# Which binder residues matter against a Sigma-54 interaction domain protein?

The target is a Sigma-54 interaction domain protein from Bacilli (the sequence may be just one domain of it), and the binder is a nanobody.

Target: SNANVGVFVLMHGDSTASSMLKTAQELLGTSIGTAMNMPLTMEVQTMYEQLRNQVITQKESLNNGILLLTDMGSLNSFGNMLFEETGIRTKAITMTSTMIVLEAIRMASVGRSLEDIYQNIQLSFESVVREQFRSSLQK

Starting binder: EVQLVESGGGLVQAGGSLRLSCVASGIILEYNPLAWYRQPPGNERDWVATIFEDITIYADSVKGRFTVSRDNAKNTLYLQMNSLEPEDTATYYCWDNDNEIWGQGTLVTVSS

A model of the two together, with the target as the first chain:
């Protein structure tokens, strides 16, 4: 079976997800990751159906789970629904930046587990926020 | 506080129908992913159906027989259960994924 976590970038806009993923892929020299753009005119149901179909198409390579990177809104709720419907372990991260995409595909490319990648991204984000807050208080 | 209260369970013969209700307080259901789960006697809680926005998804075992719906005016989630089988016997719970809150459950018993 495939040892890599499937990283999916799912964002509002005609090209937001694909542009962000492409930037991270170019910086790392990898083709890992799937981007799915949600045009603002698209219905939420249609986006979910496309995501589910993409996951089913890749099912044989998703044995180690899915990391869903989203920007905002209804898209973050798709993670649990995808797990309910497909049985594939899924973690979702919202408010995704280019740095988060880069870290996620880097860790996936070296075979880190879904739980490990998820926790490392959460801890890194918390550390940066905490350090900025502490620096502000020292003035 | 968020509170979910199920009702509508009872004893029904195989082939029959029941409609379960889940009334929410402290939240507006319209925007939350909401699910029905069931726990057969002596078994783990199993996912049954989820409604989110206009999306409805169902476990294979109930697809075509059960329908999840929502009445926004009454802030109520429903589960219409048709063609009931003895294997559908369970305590049925509603689940609010965003608040991570369970209801108290309502017992459905399907007799042969």
């Amino acid at each position: 079976s495939n040892a890599n976590v499937g990283v999916f970038v799912l964002m509002h806009g005609d090209s937001t997800a694909s542009s962000m993923l492409k930037t991270a892929q170019e910086l790392l020299g990898t083709s890992i990751g799937t981007a799915m753009n949600m045009p603002l005119t698209m219905e939420v149901q249609t986006m979910y159906e496309q995501l589910r179909n993409q996951v089913i198409t890749q099912k044989e390579s998703l044995n180690n789970g899915i990391l869903l990177l989203t920007d905002m809104g209804s898209l973050n709720s798709f993670g649990n629904m995808l797990f309910e419907e497909t049985g594939i372990r899924t973690k979702a991260i919202t408010m995704t930046s280019t740095m988060i995409v880069l870290e996620a595909i880097r860790m996936a490319s070296v075979g880190r587990s879904l739980e490990d990648i998820y926790q490392n991204i959460q801890l890194s984000f918390e550390s940066v926020v905490r350090e900025q807050f502490r620096s502000s208080l020292q003035k | 506080e968020v509170q979910l209260v199920e009702s509508g369970g009872g004893l029904v013969q195989a082939g029959g129908s029941l409609r379960l209700s889940c009334v929410a307080s402290g939240i507006i259901l319209e925007y939350n992913p909401l699910a029905w789960y069931r726990q057969p006697p002596g078994n783990e809680r199993d996912w049954v159906a989820t409604i989110f926005e206009d999306i409805t998804i169902y476990a294979d075992s109930v697809k075509g027989r059960f329908t999840v719906s929502r009445d926004n005016a009454k802030n109520t989630l429903y589960l219409q259960m048709n063609s009931l089988e003895p294997e559908d016997t369970a305590t049925y719970y509603c689940w609010d994924n965003d608040n991570e809150i369970w209801g108290q459950g309502t017992l459905v018993t399907v007799s042969s």

Everything here, structures and outcomes alike, is computed by a structure prediction model, and no experiment has confirmed any of it. Residues are numbered sequentially along each chain, not by an antibody scheme.

## CDR2, the loop from T50 to I57

The first design carries two mutations in CDR2, F52→I and I57→P. In the starting binder, which is the first template, F52 packs against target residues S74, S77, F78 and M81, while I57 sits against target M81 and E85. With both mutations in place, the binder is predicted to bind the target far less readily, so the template stays. The model no longer settles on a clear pose, which leaves no new contacts to read. A likely reason is that isoleucine has no aromatic ring to offer F78 and proline is a smaller, more rigid residue than isoleucine, but the pair can't be separated.

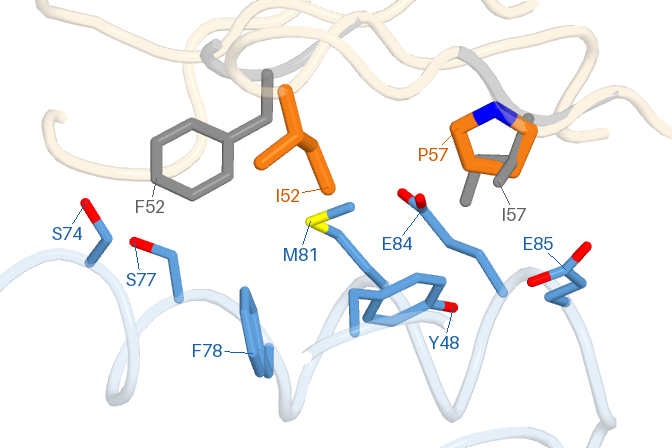
F52→I and I57→P laid onto the earlier design's pose, with the old side chains in gray, the new ones in orange and target residues including S74, F78, M81 and E85 in blue. Only one of the repeated predictions is pictured each time, with dashes for its possible hydrogen bonds; the text goes by what most predictions agree on, which may be fewer bonds.

Next come T50→I in CDR2 and N97→T in CDR3. T50 hydrogen-bonds to target E84, and N97 both hydrogen-bonds to and packs against target N80. One would expect this variant, compared with the template, to bind the target far more weakly, and the template is kept. Again there is no trustworthy pose. Isoleucine can't replace the hydroxyl of threonine, which probably hurts next to a charged glutamate, though N97→T may share the blame.

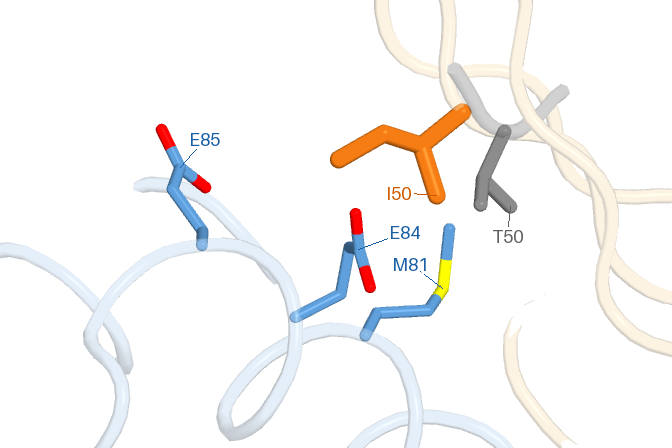
T50→I, with target residues M81, E84 and E85.

D54→F is a single mutation, also in CDR2. D54 does very little at the interface, with only a marginal contact to target Q45. When introduced into this binder, D54→F is predicted to impair binding severely, and the template is unchanged. The model can't place the variant with confidence. The old contacts don't explain so large a drop. All one can say is that a small charged side chain becomes a large greasy one, which may disturb the loop.

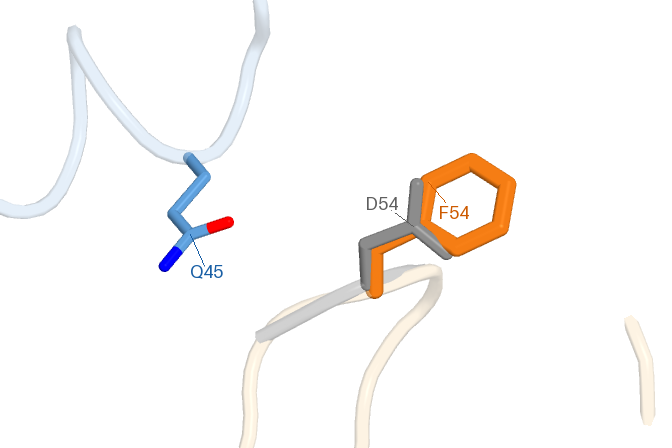
D54→F, with target residue Q45.

The next design combines I55→V and I57→Y. I55 is in the middle of CDR2 and packs on target V44, Q45, Y48 and M81; I57 still covers M81 and E85. Carrying both, the binder is predicted to bind the target far less readily, so neither mutation is carried forward. The predicted complex loses its definition. Valine is a little smaller than isoleucine and tyrosine is much bulkier, so a poorer fit at either position, or both, is plausible.

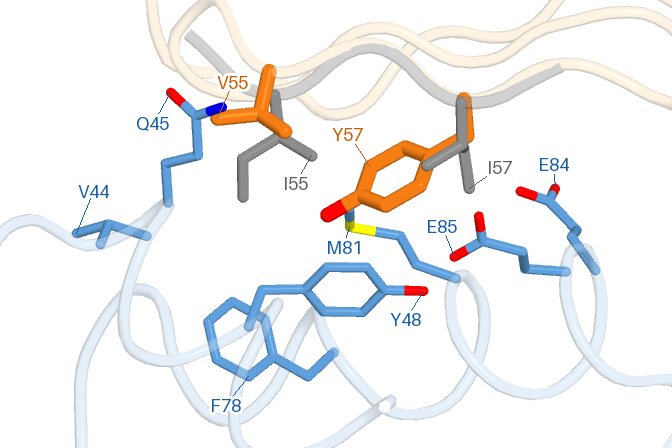
I55→V and I57→Y laid onto the earlier design's pose, with target residues including V44, Y48, M81 and E85.

F52→Y and I57→V revisit two of these positions. F52 has its contacts with target S74, S77, F78 and M81, and I57 its contacts with M81 and E85. One would expect the double mutant to bind the target far more weakly than the template, which stays in place. No reliable pose comes back. Tyrosine keeps the ring but adds a polar hydroxyl, and valine trims the side chain at 57. Either could matter, and this design doesn't say which.

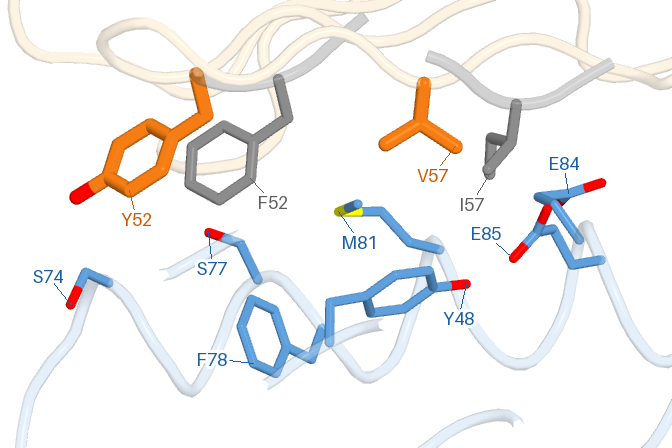
F52→Y and I57→V, with target residues including S74, F78, M81 and E85.

T50→V is tested alone, so it is easier to read. T50 is the residue that hydrogen-bonds to target E84. Introduced into this binder, T50→V is predicted to impair binding severely, and the template keeps its threonine. The pose is lost here too. Valine is close to threonine in size and shape but has no hydroxyl, so the missing hydrogen bond is the likeliest reason.

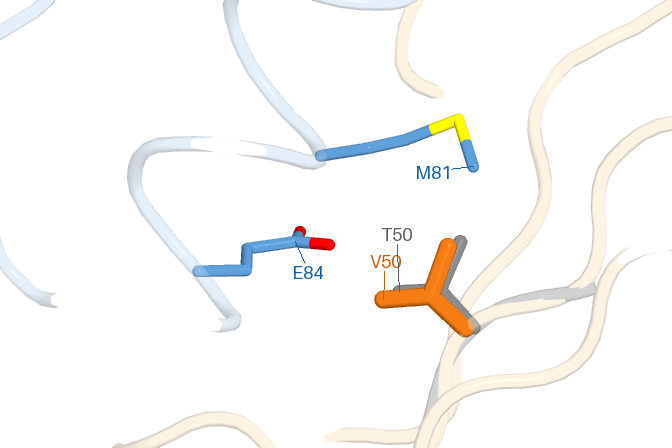
T50→V laid onto the earlier design's pose, with target residues M81 and E84.

L34→V, in CDR1, is paired with I57→V. L34 has no steady contact with the target, whereas I57 packs on target M81 and E85. With these two changes, the binder is predicted to bind the target far less readily, and the template doesn't move. The model finds no dependable arrangement. Since only I57 touches the target, its shortened side chain is the more natural suspect, but that remains a guess.

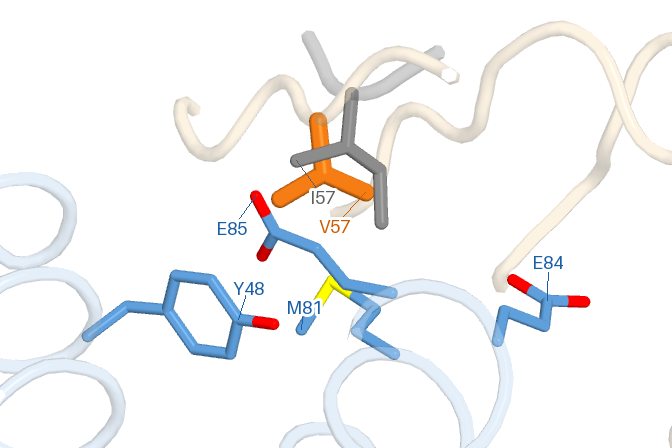
I57→V, with target residues Y48, M81, E84 and E85.

## CDR3 position 97, next to N80 and E84

Now I57→L in CDR2 is combined with N97→R in CDR3. I57 packs on target M81 and E85; N97 packs on target N80 and hydrogen-bonds to it. One would expect this variant to bind the target more weakly than the template, which is retained. This time the pose is readable. L57 touches Y48 and M81 but not E85, R97 still packs on N80 without the hydrogen bond, and F52 loses its contact with F78. The lost contacts fit the weaker prediction, but don't say which mutation costs more.

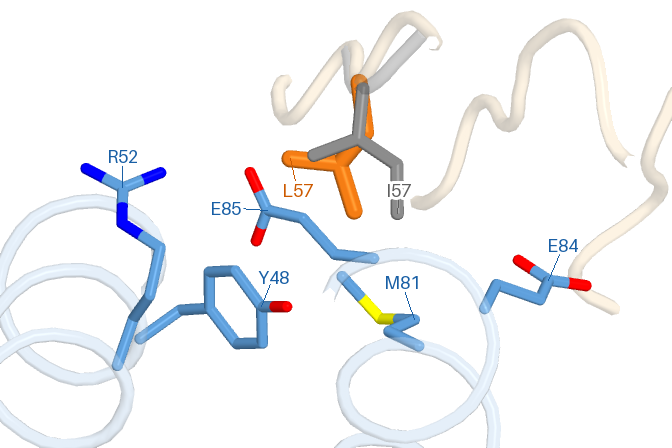
I57→L, with target residues including Y48, M81, E84 and E85.

N97→H is a single mutation at the same CDR3 position, where N97 packs on and hydrogen-bonds to target N80. When introduced into this binder, N97→H is predicted to improve binding to the target, and it becomes the new template. H97 still packs on N80, but its hydrogen bond now goes to E84. Histidine is larger than asparagine and still polar, so it can plausibly cover N80 and reach the acidic residue as well.

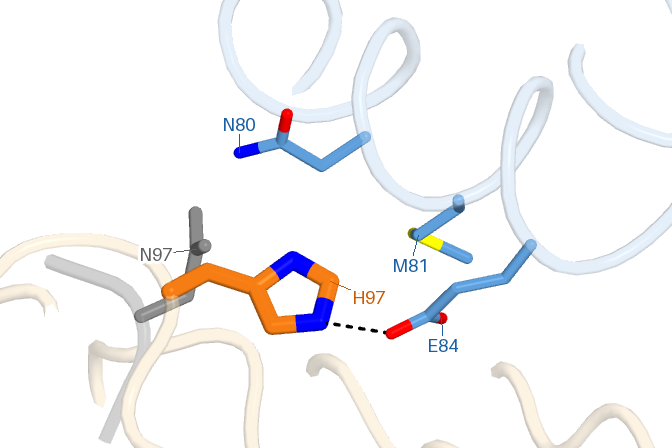
N97→H, with target residues N80, M81 and E84.

## CDR2 position 55 and CDR1 position 33

On the H97 template, I55→E is the only change. I55 now packs on target V44, Q45, Y48, F78 and M81. With glutamate there, the binder is predicted to bind the target far less readily, so I55 stays. The model has no clear pose to offer. A negative charge among mostly nonpolar neighbours is a poor match, and that is probably the whole story.

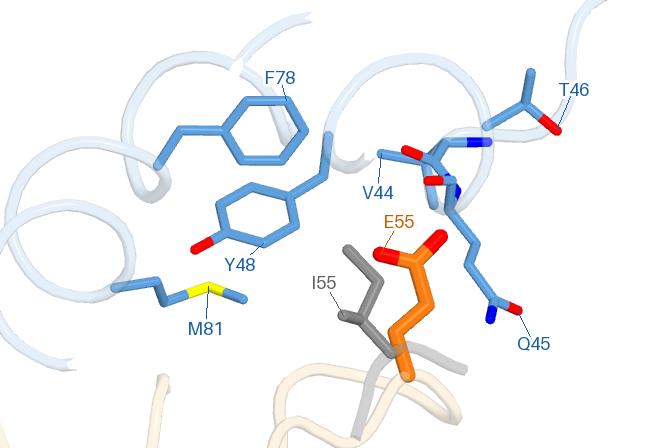
I55→E laid onto the earlier design's pose, with target residues including V44, Y48, F78 and M81.

P33→L and L34→V are neighbours in CDR1. P33 makes only a faint contact with target S77, and L34 has no steady one. One would expect this variant, compared with the template, to bind the target about as tightly, so the template is kept. L33 does gain contacts with S77, N80 and M81, while V34 still has none. Leucine's longer nonpolar side chain explains the extra contact, but not why the prediction stays flat.

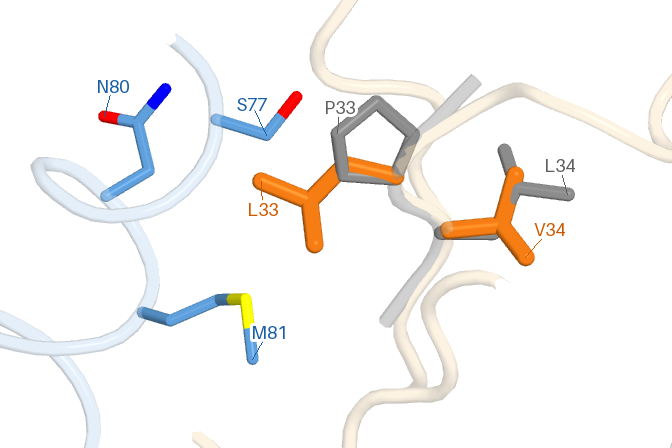
P33→L and L34→V, with target residues S77, N80 and M81.

P33→A and I55→T come together next. P33 has that faint contact with target S77, and I55 packs on V44, Q45, Y48, F78 and M81. Introduced into this binder, the pair is predicted to impair binding severely, and the template stays. The pose falls apart in the prediction. Threonine is smaller and more polar than isoleucine, a likely handicap at such a well-packed position, though P33→A isn't ruled out.

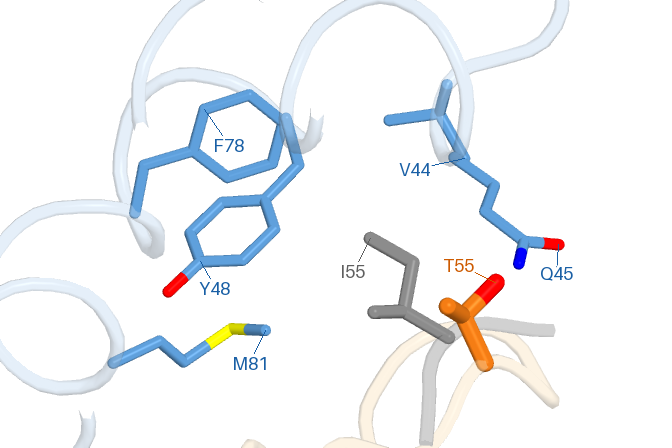
I55→T laid onto the earlier design's pose, with target residues including V44, Y48, F78 and M81.

## Back to CDR3

H97→V changes only the CDR3 histidine, which packs on target N80 and hydrogen-bonds to E84. With valine, the binder is predicted to bind the target less readily, so H97 is kept. V97 packs on N80 and E84, but its hydrogen bond is gone, as is the one from W47 to E84. New contacts appear, P33 with M81 and D98 by hydrogen bonds to S77 and N80, yet they don't seem to compensate. Valine's nonpolar side chain can't hydrogen-bond to the glutamate.

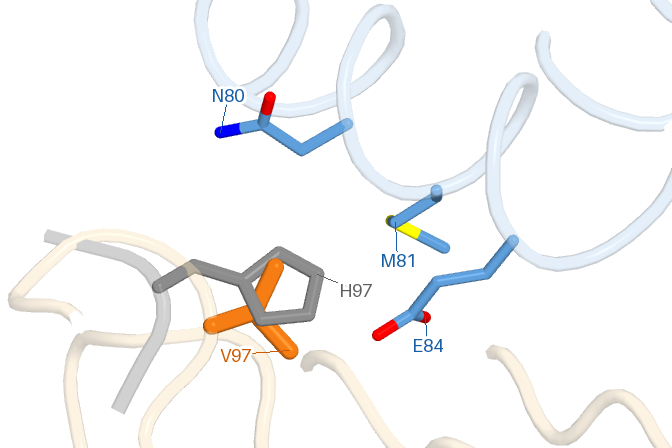
H97→V, with target residues N80, M81 and E84.

W95→H and H97→F are both in CDR3. W95 has no steady target contact, and H97 has its packing on N80 and its hydrogen bond to E84. One would expect this variant to bind the target more weakly than the template, which remains. H95 still makes no steady contact, and F97 packs on N80 only. Phenylalanine keeps an aromatic ring but can't make the hydrogen bond to E84, a likely part of the loss.

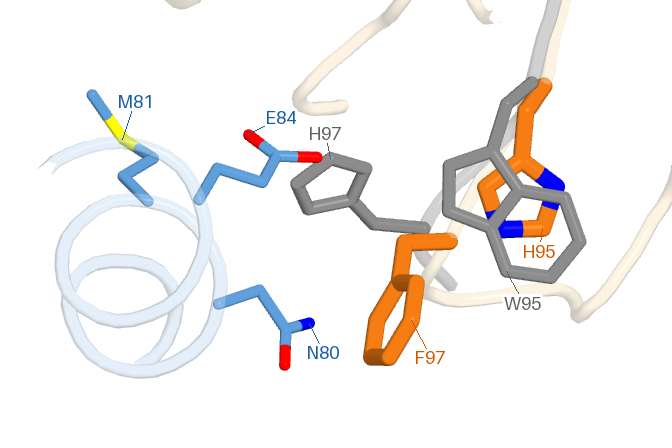
W95→H and H97→F, with target residues N80, M81 and E84.

## CDR1 and CDR2 together

P33→L returns, now with I55→F. P33 barely reaches target S77, and I55 packs on V44, Q45, Y48, F78 and M81. When introduced into this binder, the pair is predicted to improve binding to the target, and both mutations join the template. L33 packs on S77, N80 and M81; F55 covers V44, Q45, Y48 and M81; and F52 gains V44. A larger nonpolar side chain at each position suits these neighbours. P33→L with L34→V changes little, which hints that F55 matters here, but I55→F is never isolated.

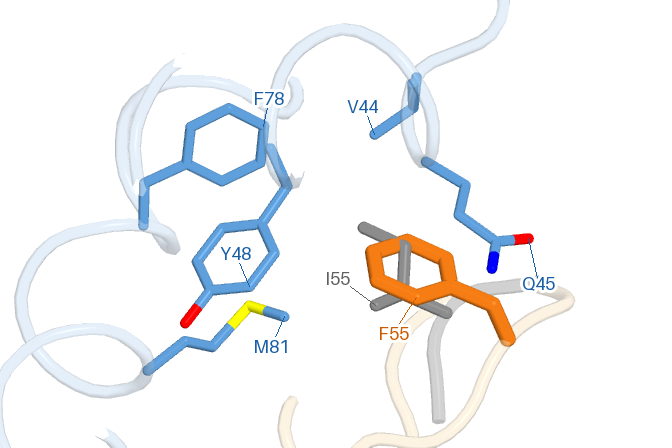
I55→F, with target residues V44, Q45, Y48, F78 and M81.

On this new template, A35→L in CDR1 meets F55→S in CDR2. A35 only grazes target E84, while F55 packs on V44, Q45, Y48 and M81. With both changes, the binder is predicted to bind the target far less readily, and the template is unchanged. No convincing pose survives. Serine is small and polar and can't fill the space of a phenylalanine, though the bulkier L35 may also do harm.

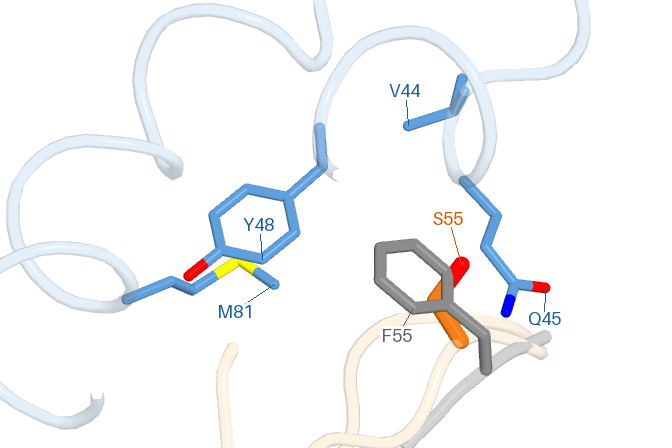
F55→S laid onto the earlier design's pose, with target residues V44, Q45, Y48 and M81.

T50→K and I57→P are both in CDR2. T50 hydrogen-bonds to target E84, and I57 now packs on Y48 and M81. One would expect this variant to bind the target far more weakly than the template, which stays. The model can't dock it convincingly. Lysine's positive charge might look attractive beside a glutamate, but it is much longer than threonine, and proline replaces a packing residue at 57. Either may be responsible.

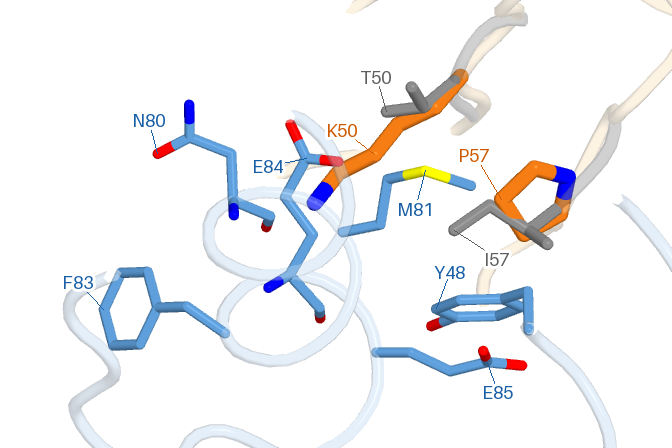
T50→K and I57→P laid onto the earlier design's pose, with target residues including Y48, M81, E84 and E85.

F55→K and Y58→M also fall in CDR2. F55 packs on target V44, Q45, Y48 and M81, while Y58 has no steady contact. Introduced into this binder, the two are predicted to impair binding severely, and the template stands. The pose is again unresolved. A charged lysine in place of an aromatic ring is a poor match for V44 and M81, and is the likelier culprit given that Y58 doesn't touch the target.

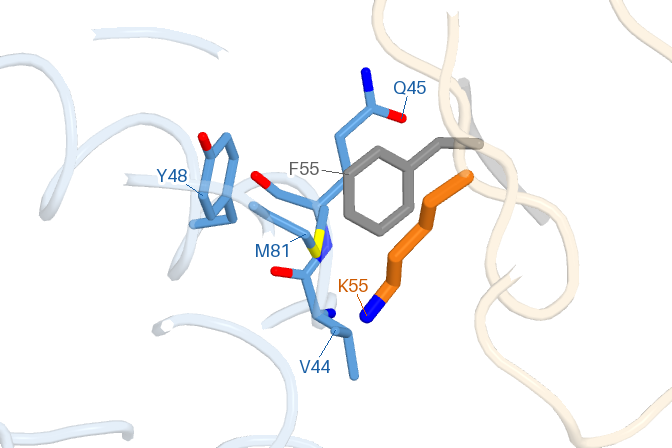
F55→K laid onto the earlier design's pose, with target residues V44, Q45, Y48 and M81.

The best design overall is therefore the template carrying P33→L, I55→F and N97→H, predicted to bind far better than the starting binder.

Final binder: EVQLVESGGGLVQAGGSLRLSCVASGIILEYNLLAWYRQPPGNERDWVATIFEDFTIYADSVKGRFTVSRDNAKNTLYLQMNSLEPEDTATYYCWDHDNEIWGQGTLVTVSS

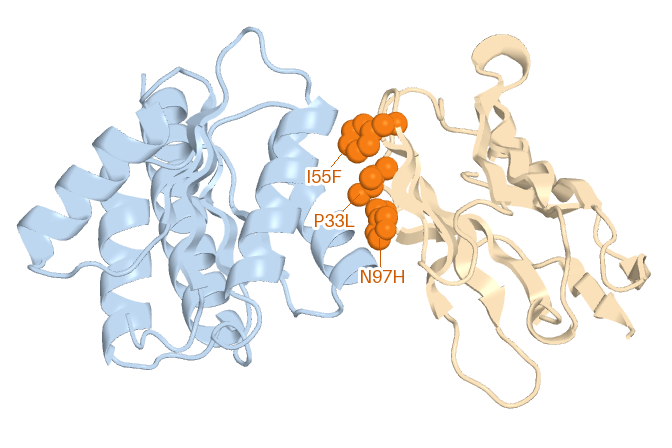
The whole final complex, with the target in pale blue, the binder in pale orange and the side chains that differ from the start as orange spheres.

## What this target wants from a binder

The predictions favor a nonpolar CDR2 set against the target's helices. Position 55 wants a large nonpolar side chain: phenylalanine is in the best design, and glutamate fails badly on its own. Valine, threonine, serine and lysine also fail there, though always with a partner mutation. F52 and I57 are best left alone, since every design that changes them does worse, but never as a single change. L33 adds nonpolar contact with S77, N80 and M81, with a benefit that isn't isolated.

Around E84, the predictions favor side chains that can hydrogen-bond. T50 is the clearest case, because losing just its hydroxyl to valine is very costly. At 97, histidine beats both asparagine and valine in single changes. Y37 and W47 also hydrogen-bond to E84 in the final model, and E53 does so to S74; none of the three is mutated here, so keeping them is simply the cautious choice.

What to avoid is charge or a small polar residue at 55, loss of the hydroxyl at 50, and a bulky nonpolar residue at 54, even though D54 hardly touches the target.